Student: The target is a porin from Mycobacteriaceae, with this sequence: MGLPNATHQASATAVKNIGAYISLHTDAGSTQITGSDEAAGITRKQTTWNAGAWNSGLGRFVYTGSEVNIPVAAGTIKGGGIWSAVSSGTFAGSDRFAGGDVIVAGTNGSIDVTPTVMG

The starting design is a 73-residue minibinder: GPVVVFRRRVRADDPEAVRRAREAAERAARELAERRPGRVYMSWTVRAVDENGNEWMQFGFSEPDDGPLYPDD

The predicted pose of the binder on its target:
């Protein structure tokens, strides 16, 4: 059972409006509601959200952000997150990379991520 | 923890594999969305280079772990 298109759009828009600063996260647990597992030493990168559009194949309203490159030390990154600011700010949430953990090897590593918010 | 609903990892330099993986991810996302119509999802397409210099793209969706586990009725 679905929701009206306008409701899907409103819910996606509310989350996307919290912020556009993308972070990387090191824990896969259900306790990521505060963002305290943000990877040490990263600088959040600002994505640019598109105007949003209804995706009839998904039955959702979708915002996609521009790809951002986040330098990160060697280690395992398990998910991405969204914040309202480059530091501190309001945490909009995080989720695990369902495609699998990303293992960053060597010095000067980085991860390219493209975020999507779907209502 | 989260239950993986869909996962694909493909070579970034294989555009047909990337297209097929993206299409499969969209189908999986629709099935998840139909189960939880009020949920807003965050998802991530990731590009990363492995230790051998191969560039991969990763797609996937997880069903978030929303609460304590009780047996179904």
């Amino acid at each position: 059972m679905g929701l009206p298109n306008a409701t899907h759009q409103a819910s996606a828009t509310a989350v996307k409006n919290i912020g556009a600063y993308i972070s990387l996260h090191t824990d896969a647990g259900s306790t990521q509601i505060t963002g305290s597992d943000e990877a040490a030493g990263i600088t959040r990168k600002q994505t640019t959200w598109n105007a949003g559009a209804w995706n009839s194949g998904l039955g959702r309203f979708v915002y996609t952000g521009s790809e951002v490159n986040i330098p990160v030390a060697a280690g395992t990154i398990k998910g991405g997150g969204i914040w309202s600011a480059v530091s501190s700010g309001t945490f909009a949430g995080s989720d695990r990379f369902a495609g699998g953990d990303v293992i960053v090897a060597g010095t000067n590593g980085s991860i390219d991520v493209t975020p999507t918010v779907m209502g | 923890g989260p239950v993986v609903v869909f996962r694909r990892r493909v070579r970034a330099d294989d555009p047909e594999a990337v297209r097929r993986a993206r299409e499969a991810a969209e189908r999986a996302a629709r099935e998840l969305a139909e189960r939880r119509p009020g949920r807003v999802y965050m998802s991530w397409t990731v590009r990363a280079v492995d230790e051998n210099g191969n560039e991969w793209m990763q797609f996937g969706f997880s069903e978030p772990d929303d609460g304590p586990l009780y047996p179904d009725d």

How does it sit on the target?

Tutor: Every structure and outcome here comes from computation, not from an assay. The binder's stretch from Y41 to R47 pairs with a target strand, making backbone hydrogen bonds to M118, T116, T114 and D112. Along that stretch, binder M42, W44 and V46 face a largely nonpolar target surface that includes I82 and F97. The binder's first helix and the following loop lie against target G57, L58 and R60, while its second strand meets the target loop at G99 and G100. This design is our first reference.

Student: Would the P37F+R47V+E51S+G60M variant bind the target better or worse than the reference?

Tutor: Worse, by prediction, and it cannot be placed reliably on the target. In the reference, binder R47 forms salt bridges with target E67 and D112, which valine cannot make. Binder P37 rests against target G2, while binder E51 and G60 only graze the surface. Losing the charge pairing is a plausible cause, but the mutations cannot be separated.

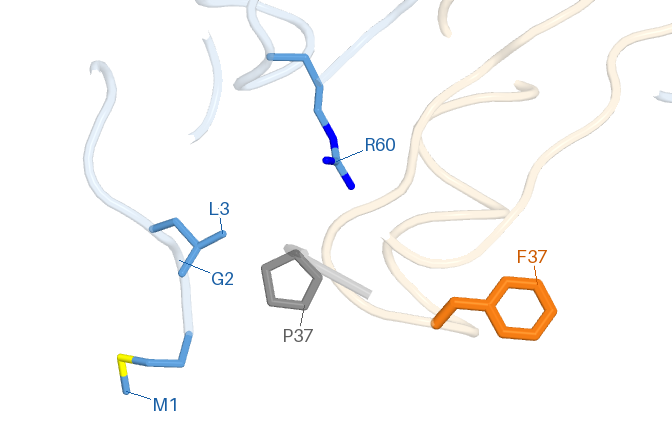
P37F near target M1, G2, L3 and R60, with the variant overlaid on the earlier pose, the old side chain gray, the new one orange and target residues blue. In every panel, a dashed line is a polar contact in that particular model; the text counts only contacts that most of the models share.

Student: Is the design a worse binder after R30Y+Y41M+V46H+R47N?

Tutor: Yes, it is predicted to bind worse, with no dependable bound arrangement. V46H puts a polar ring where valine touches target F97 and V113, and R47N removes the charge that pairs with the target's acids. Binder R30 and Y41, which lean on target G57 and R60 respectively, change too, so any of these mutations could contribute.

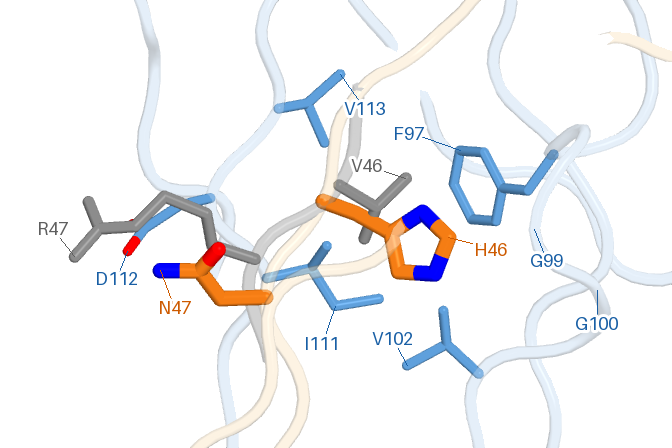
V46H and R47N, with target F97, V102, I111, D112 and V113.

Student: Does the A33R+V40S+M42F+W44I variant gain or lose affinity?

Tutor: It loses predicted affinity, and its placement becomes uncertain. In the reference, binder W44 nestles among target I22, G80, G81, I82, F97 and P115. Binder M42 covers target I82, A92 and G93, and binder V40 meets target S11 and V15. Reshaping all three probably spoils the fit, and A33R also brings a positive charge beside target R60.

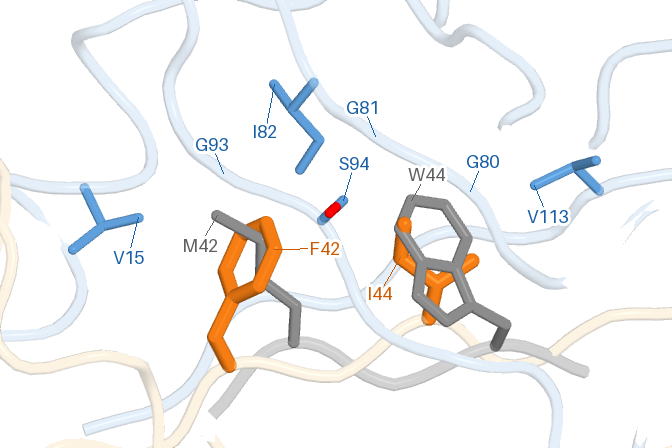
M42F and W44I, with target V15, G80, G81, I82, G93 and V113.

Student: Up, down or flat: how does V4D affect binding?

Tutor: Flat, as computed. Binder V4 only brushes target A98, whereas the aspartate sits against it and forms a salt bridge with target R96. An exposed charge pair may barely repay the cost of shedding water. The starting design remains the reference.

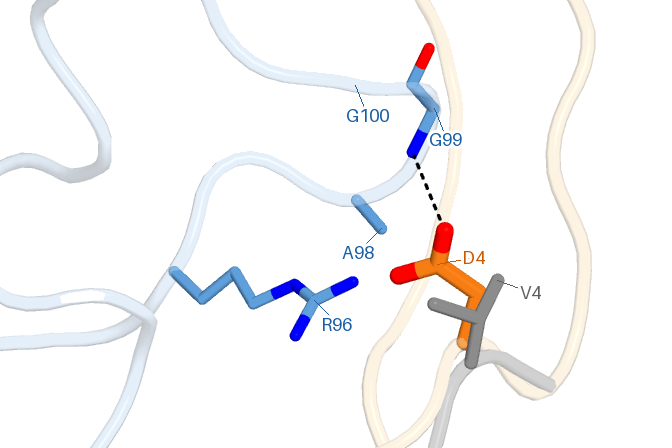
V4D, with target R96, A98, G99 and G100.

Student: How does A33L change affinity for the target?

Tutor: It probably raises it, according to the prediction. The alanine, on the binder's first helix, touches target R60. Leucine keeps that contact, reaches target L58, and gains a hydrogen bond from its backbone to R60. The longer nonpolar side chain seems to suit the patch formed by the target's leucine and the hydrocarbon stem of its arginine. This variant becomes the reference.

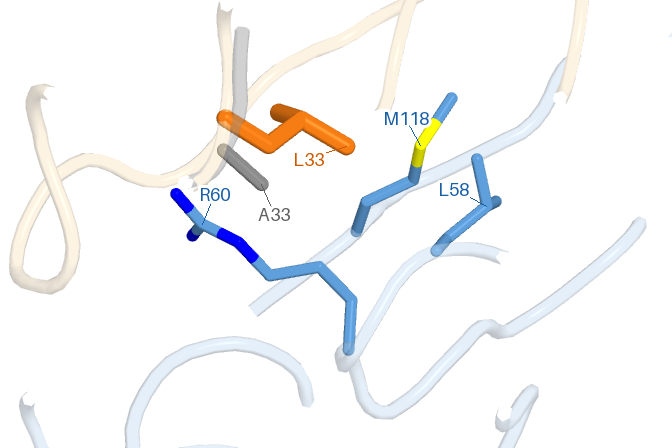
A33L, with target L58, R60 and M118.

Student: Would R7I bind better or worse than this new reference?

Tutor: The prediction is worse. R7, in a binder loop, lies against target G99 and hydrogen-bonds to the backbone of target A98. Isoleucine touches both, but its side chain cannot donate a hydrogen bond. That loss may be the cost, even though binder P37 and S62 pick up hydrogen bonds elsewhere.

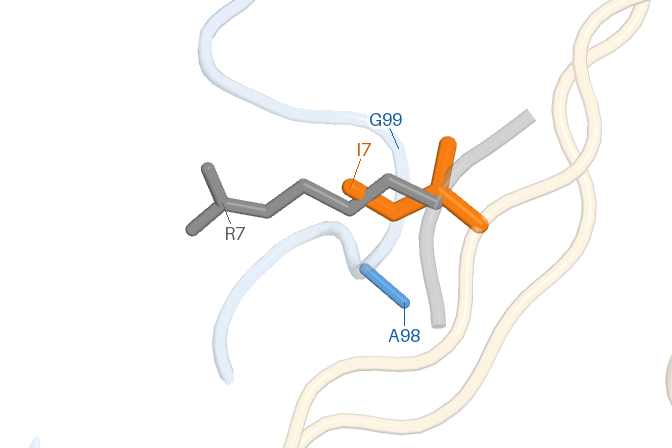
R7I, with target A98 and G99.

Student: With L33 in place, is the design a worse binder after V4D?

Tutor: No, it is expected to bind about the same. Here neither valine nor aspartate holds a steady target contact from this loop position. The earlier salt bridge does not recur, which suggests it is incidental, and the reference stays as it is.

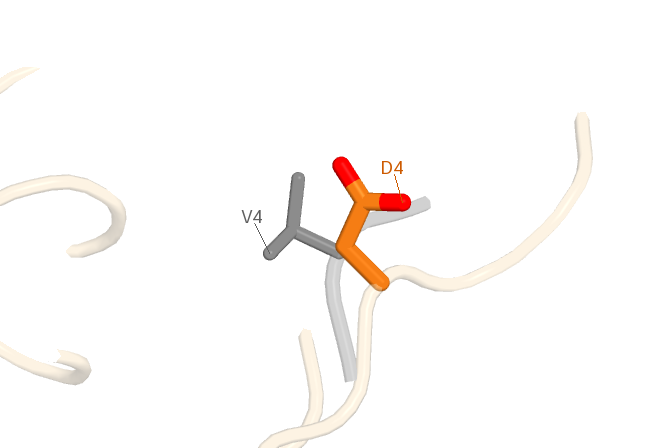
V4D, with no target residue near enough to be drawn.

Student: Explain whether S62F gains or loses affinity.

Tutor: It loses affinity in the model. Binder loop residue S62 only skims target A98, while phenylalanine lies against target R96, F97 and A98. Those added contacts do not explain the decline, though the bulky ring might strain the loop.

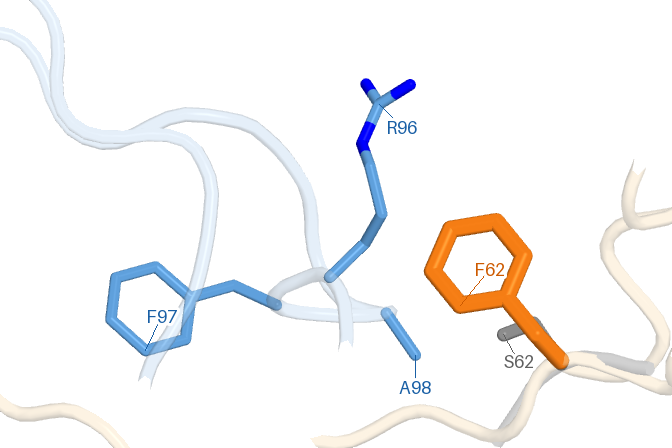
S62F, with target R96, F97 and A98.

Student: Does binding go up, go down or stay flat with W44L+Q58S+F59N+D73Q?

Tutor: Far down, by prediction, and no convincing complex emerges. Leucine would fill less of the target pocket around binder W44. Serine may be too short to replace the hydrogen bond from Q58, on the binder's second strand, to the backbone of target G100. Binder F59 hardly meets the target and D73 has no steady contact, but none of the four can be singled out.

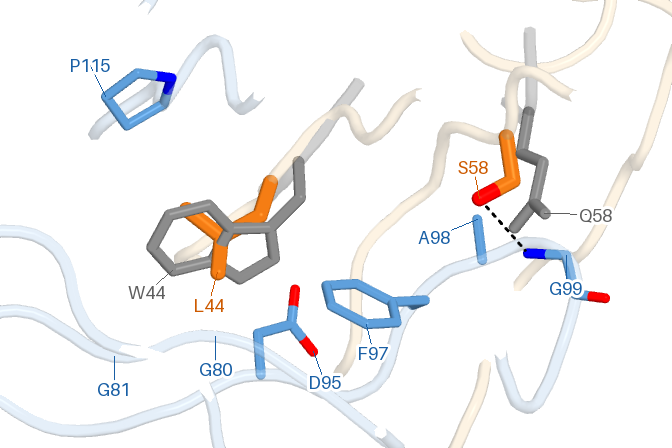
W44L and Q58S, with target G80, G81, F97, G99 and P115.

Student: What does D65A do to affinity?

Tutor: It probably leaves it unchanged, as modelled. Binder loop residue D65 makes only glancing contact with target Q32, and alanine makes no lasting contact, so there seems little to lose in this reference. The mutation is not kept.

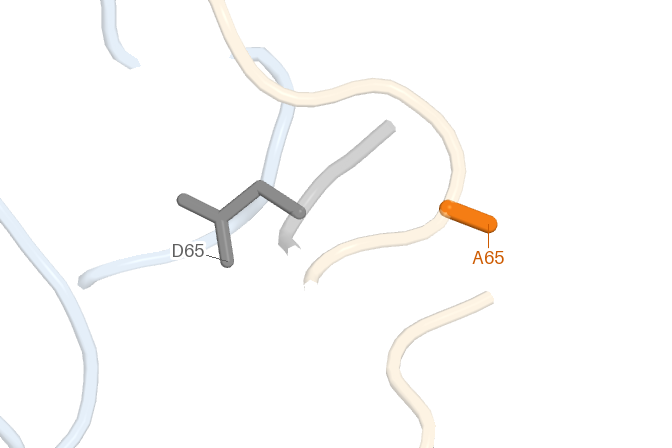
D65A, with the old binder overlaid on the new pose and no target residue close enough to show.

Student: Would W44I alone bind better or worse than the reference?

Tutor: Far worse, the prediction says, with no trustworthy placement. This isolates W44, on the binder's first strand. Its broad, flat ring lies against target G80 and G81, whose lack of side chains leaves room, and reaches target I22, I82, F97 and P115. Isoleucine is also hydrophobic, so the pocket apparently needs size and shape as well.

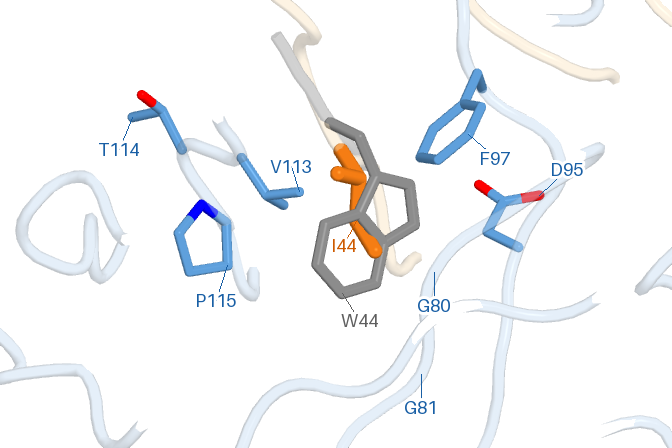
W44I, with target G80, G81, D95, F97, V113 and P115.

Student: Is the design a worse binder after P71D?

Tutor: No, computed binding is about the same. This position is in the binder's tail, where neither proline nor aspartate steadily touches the target, which probably explains the tolerance. The reference still carries only A33L.

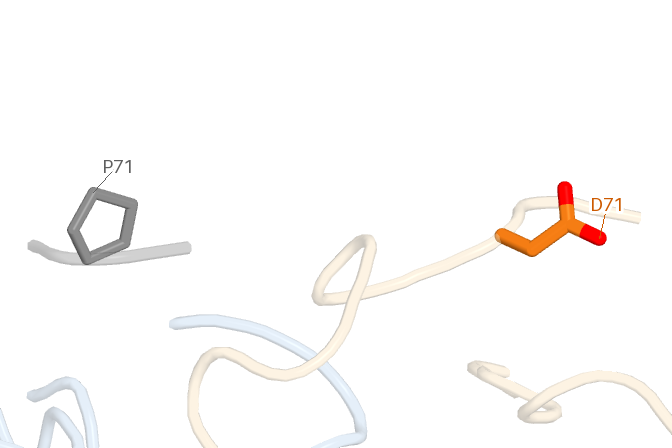
P71D, with the old binder overlaid on the new pose and no target residue within drawing range.

Student: Does V4D+S43P+V49A+F61V gain or lose affinity?

Tutor: It gains a great deal of predicted affinity. Binder P43 keeps the backbone pairing that serine has with target T116, adds another hydrogen bond to it, and presses against target T116 and M118. Proline can still accept hydrogen bonds through its carbonyl, and its ring may stiffen the approach to W44. Binder V61 touches target M118 as phenylalanine does, while positions 4 and 49 have no steady contact before or after.

Elsewhere, binder R9 gains a hydrogen bond to the backbone of target D101 and binder M42 engages target D95, although binder R30 loses contact with target L58. S43P is a tempting explanation, but no variant isolates it. All four mutations join A33L in the new reference.

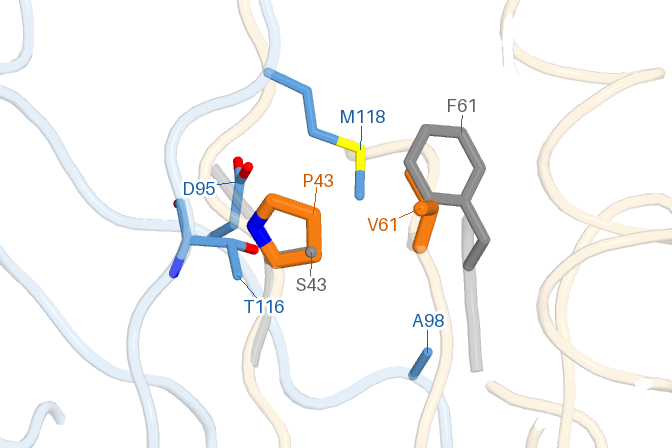
S43P and F61V, with target D95, A98, T116 and M118.

Student: Up, down or flat for V5E+V40A+Y41N+W44Y?

Tutor: Steeply down in the model, which no longer settles on a bound position. In this reference, binder W44 both fills its pocket and hydrogen-bonds to the target backbone at G80 and D95, a geometry tyrosine is unlikely to match. However, V40A also trims a side chain facing the target helix at S11 and V15, Y41N removes a ring lying on target R60, and V5E adds charge away from the interface, so the cause may be shared.

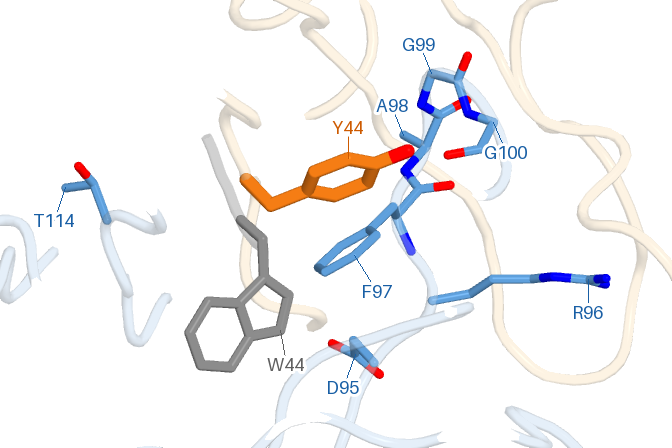
W44Y, with the variant overlaid on the earlier pose, near target D95, R96, F97 and T114.

Student: How does G60A in the binder change affinity?

Tutor: It is predicted to lower it greatly, leaving no reliable complex. This loop glycine scarcely touches target A98, so lost contacts do not explain the result. Glycine fits tight spaces and allows unusual backbone angles, and either property might be needed here.

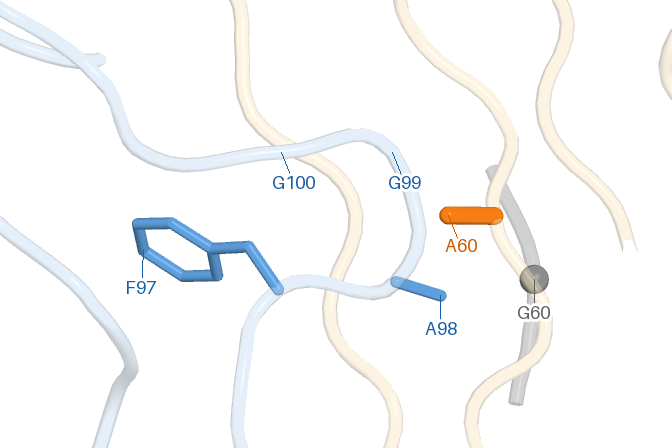
G60A, with the variant overlaid on the earlier pose, near target F97, A98, G99 and G100.

Student: Would R39E bind better or worse than the reference?

Tutor: Worse, as computed. Both residues hydrogen-bond to target R60 through the binder's loop backbone, so the direct contact offers no explanation. Elsewhere the changes are mixed: binder S62 stops resting on target A98, while binder R30 and Q58 gain contacts. Reversing the charge may disturb the loop or the wider electrostatic balance.

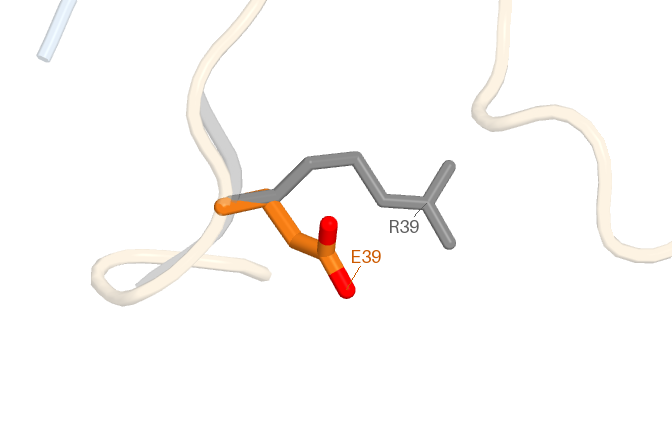
R39E, with no target residue close enough to be drawn.

Student: Is the design a worse binder after R39M+T45H+R47L+L69Y?

Tutor: Yes, it is expected to bind far worse, and its position on the target is unresolved. R47L removes the charge behind the salt bridges to target E67 and D112. T45H alters a strand residue paired with target T114, L69Y enlarges a loop residue resting on target A98, and R39M removes another positive charge. Every variant that replaces binder R47 fares worse, though always alongside other mutations.

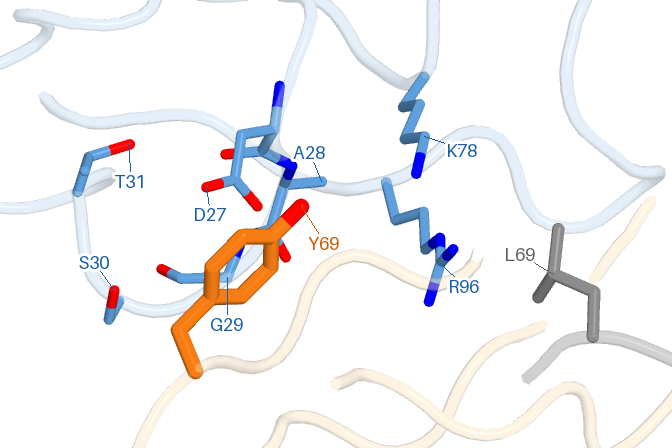
L69Y, with the variant overlaid on the earlier pose, near target G29, S30, T31, K78 and R96.

Student: Explain whether F6D gains or loses affinity.

Tutor: It gains affinity, by prediction, and becomes the reference. Binder loop residue F6 only brushes target A98, and the aspartate has no steady contact, so the effect looks indirect. New hydrogen bonds run from binder E26 to target N55, from binder Q58 to the backbone of target G99, and from binder S62 to the backbone of target A98, replacing its packing there. Swapping the ring for a small charged group may let the binder settle slightly differently.

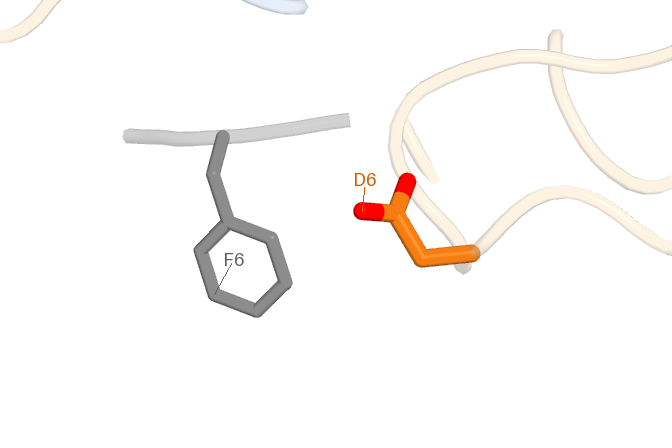
F6D, with the old binder overlaid on the new pose and no target residue near enough to show.

Student: Which design comes out best overall?

Tutor: The one carrying V4D+F6D+A33L+S43P+V49A+F61V. It is predicted to bind far better than the start, with a confidently modelled interface.

Its sequence is: GPVDVDRRRVRADDPEAVRRAREAAERAARELLERRPGRVYMPWTVRAADENGNEWMQFGVSEPDDGPLYPDD

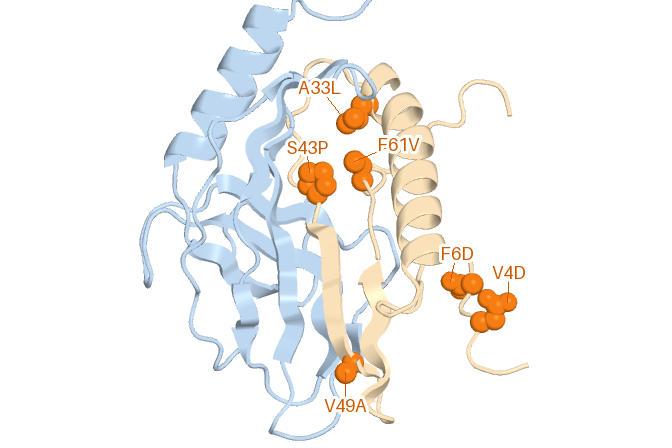
The whole final complex, with the target pale blue, the binder pale orange and the side chains that differ from the start as orange spheres.

Student: So what does this target want from a binder?

Tutor: The predictions favor a strand that pairs with the target backbone from D112 to M118 and places a tryptophan, binder W44, in the pocket around target G80, G81 and F97. Nonpolar binder V40, M42 and V46 flank it, and a positive R47 meets target E67 and D112, though support for those comes only from contacts and combined mutations. The same caution applies to proline at binder position 43, against target T116 and M118.

Single mutations favor leucine at binder position 33 against target L58 and R60, arginine at binder positions 7 and 39, and aspartate over phenylalanine at binder position 6. The target loop from A98 to D101 appears to suit polar side chains that bond to its backbone, such as binder R9, Q58 and S62. The predictions argue against shrinking binder W44, adding even a methyl group at binder G60, or swapping binder R7 or S62 for a large hydrophobic residue, even when it touches more of the target.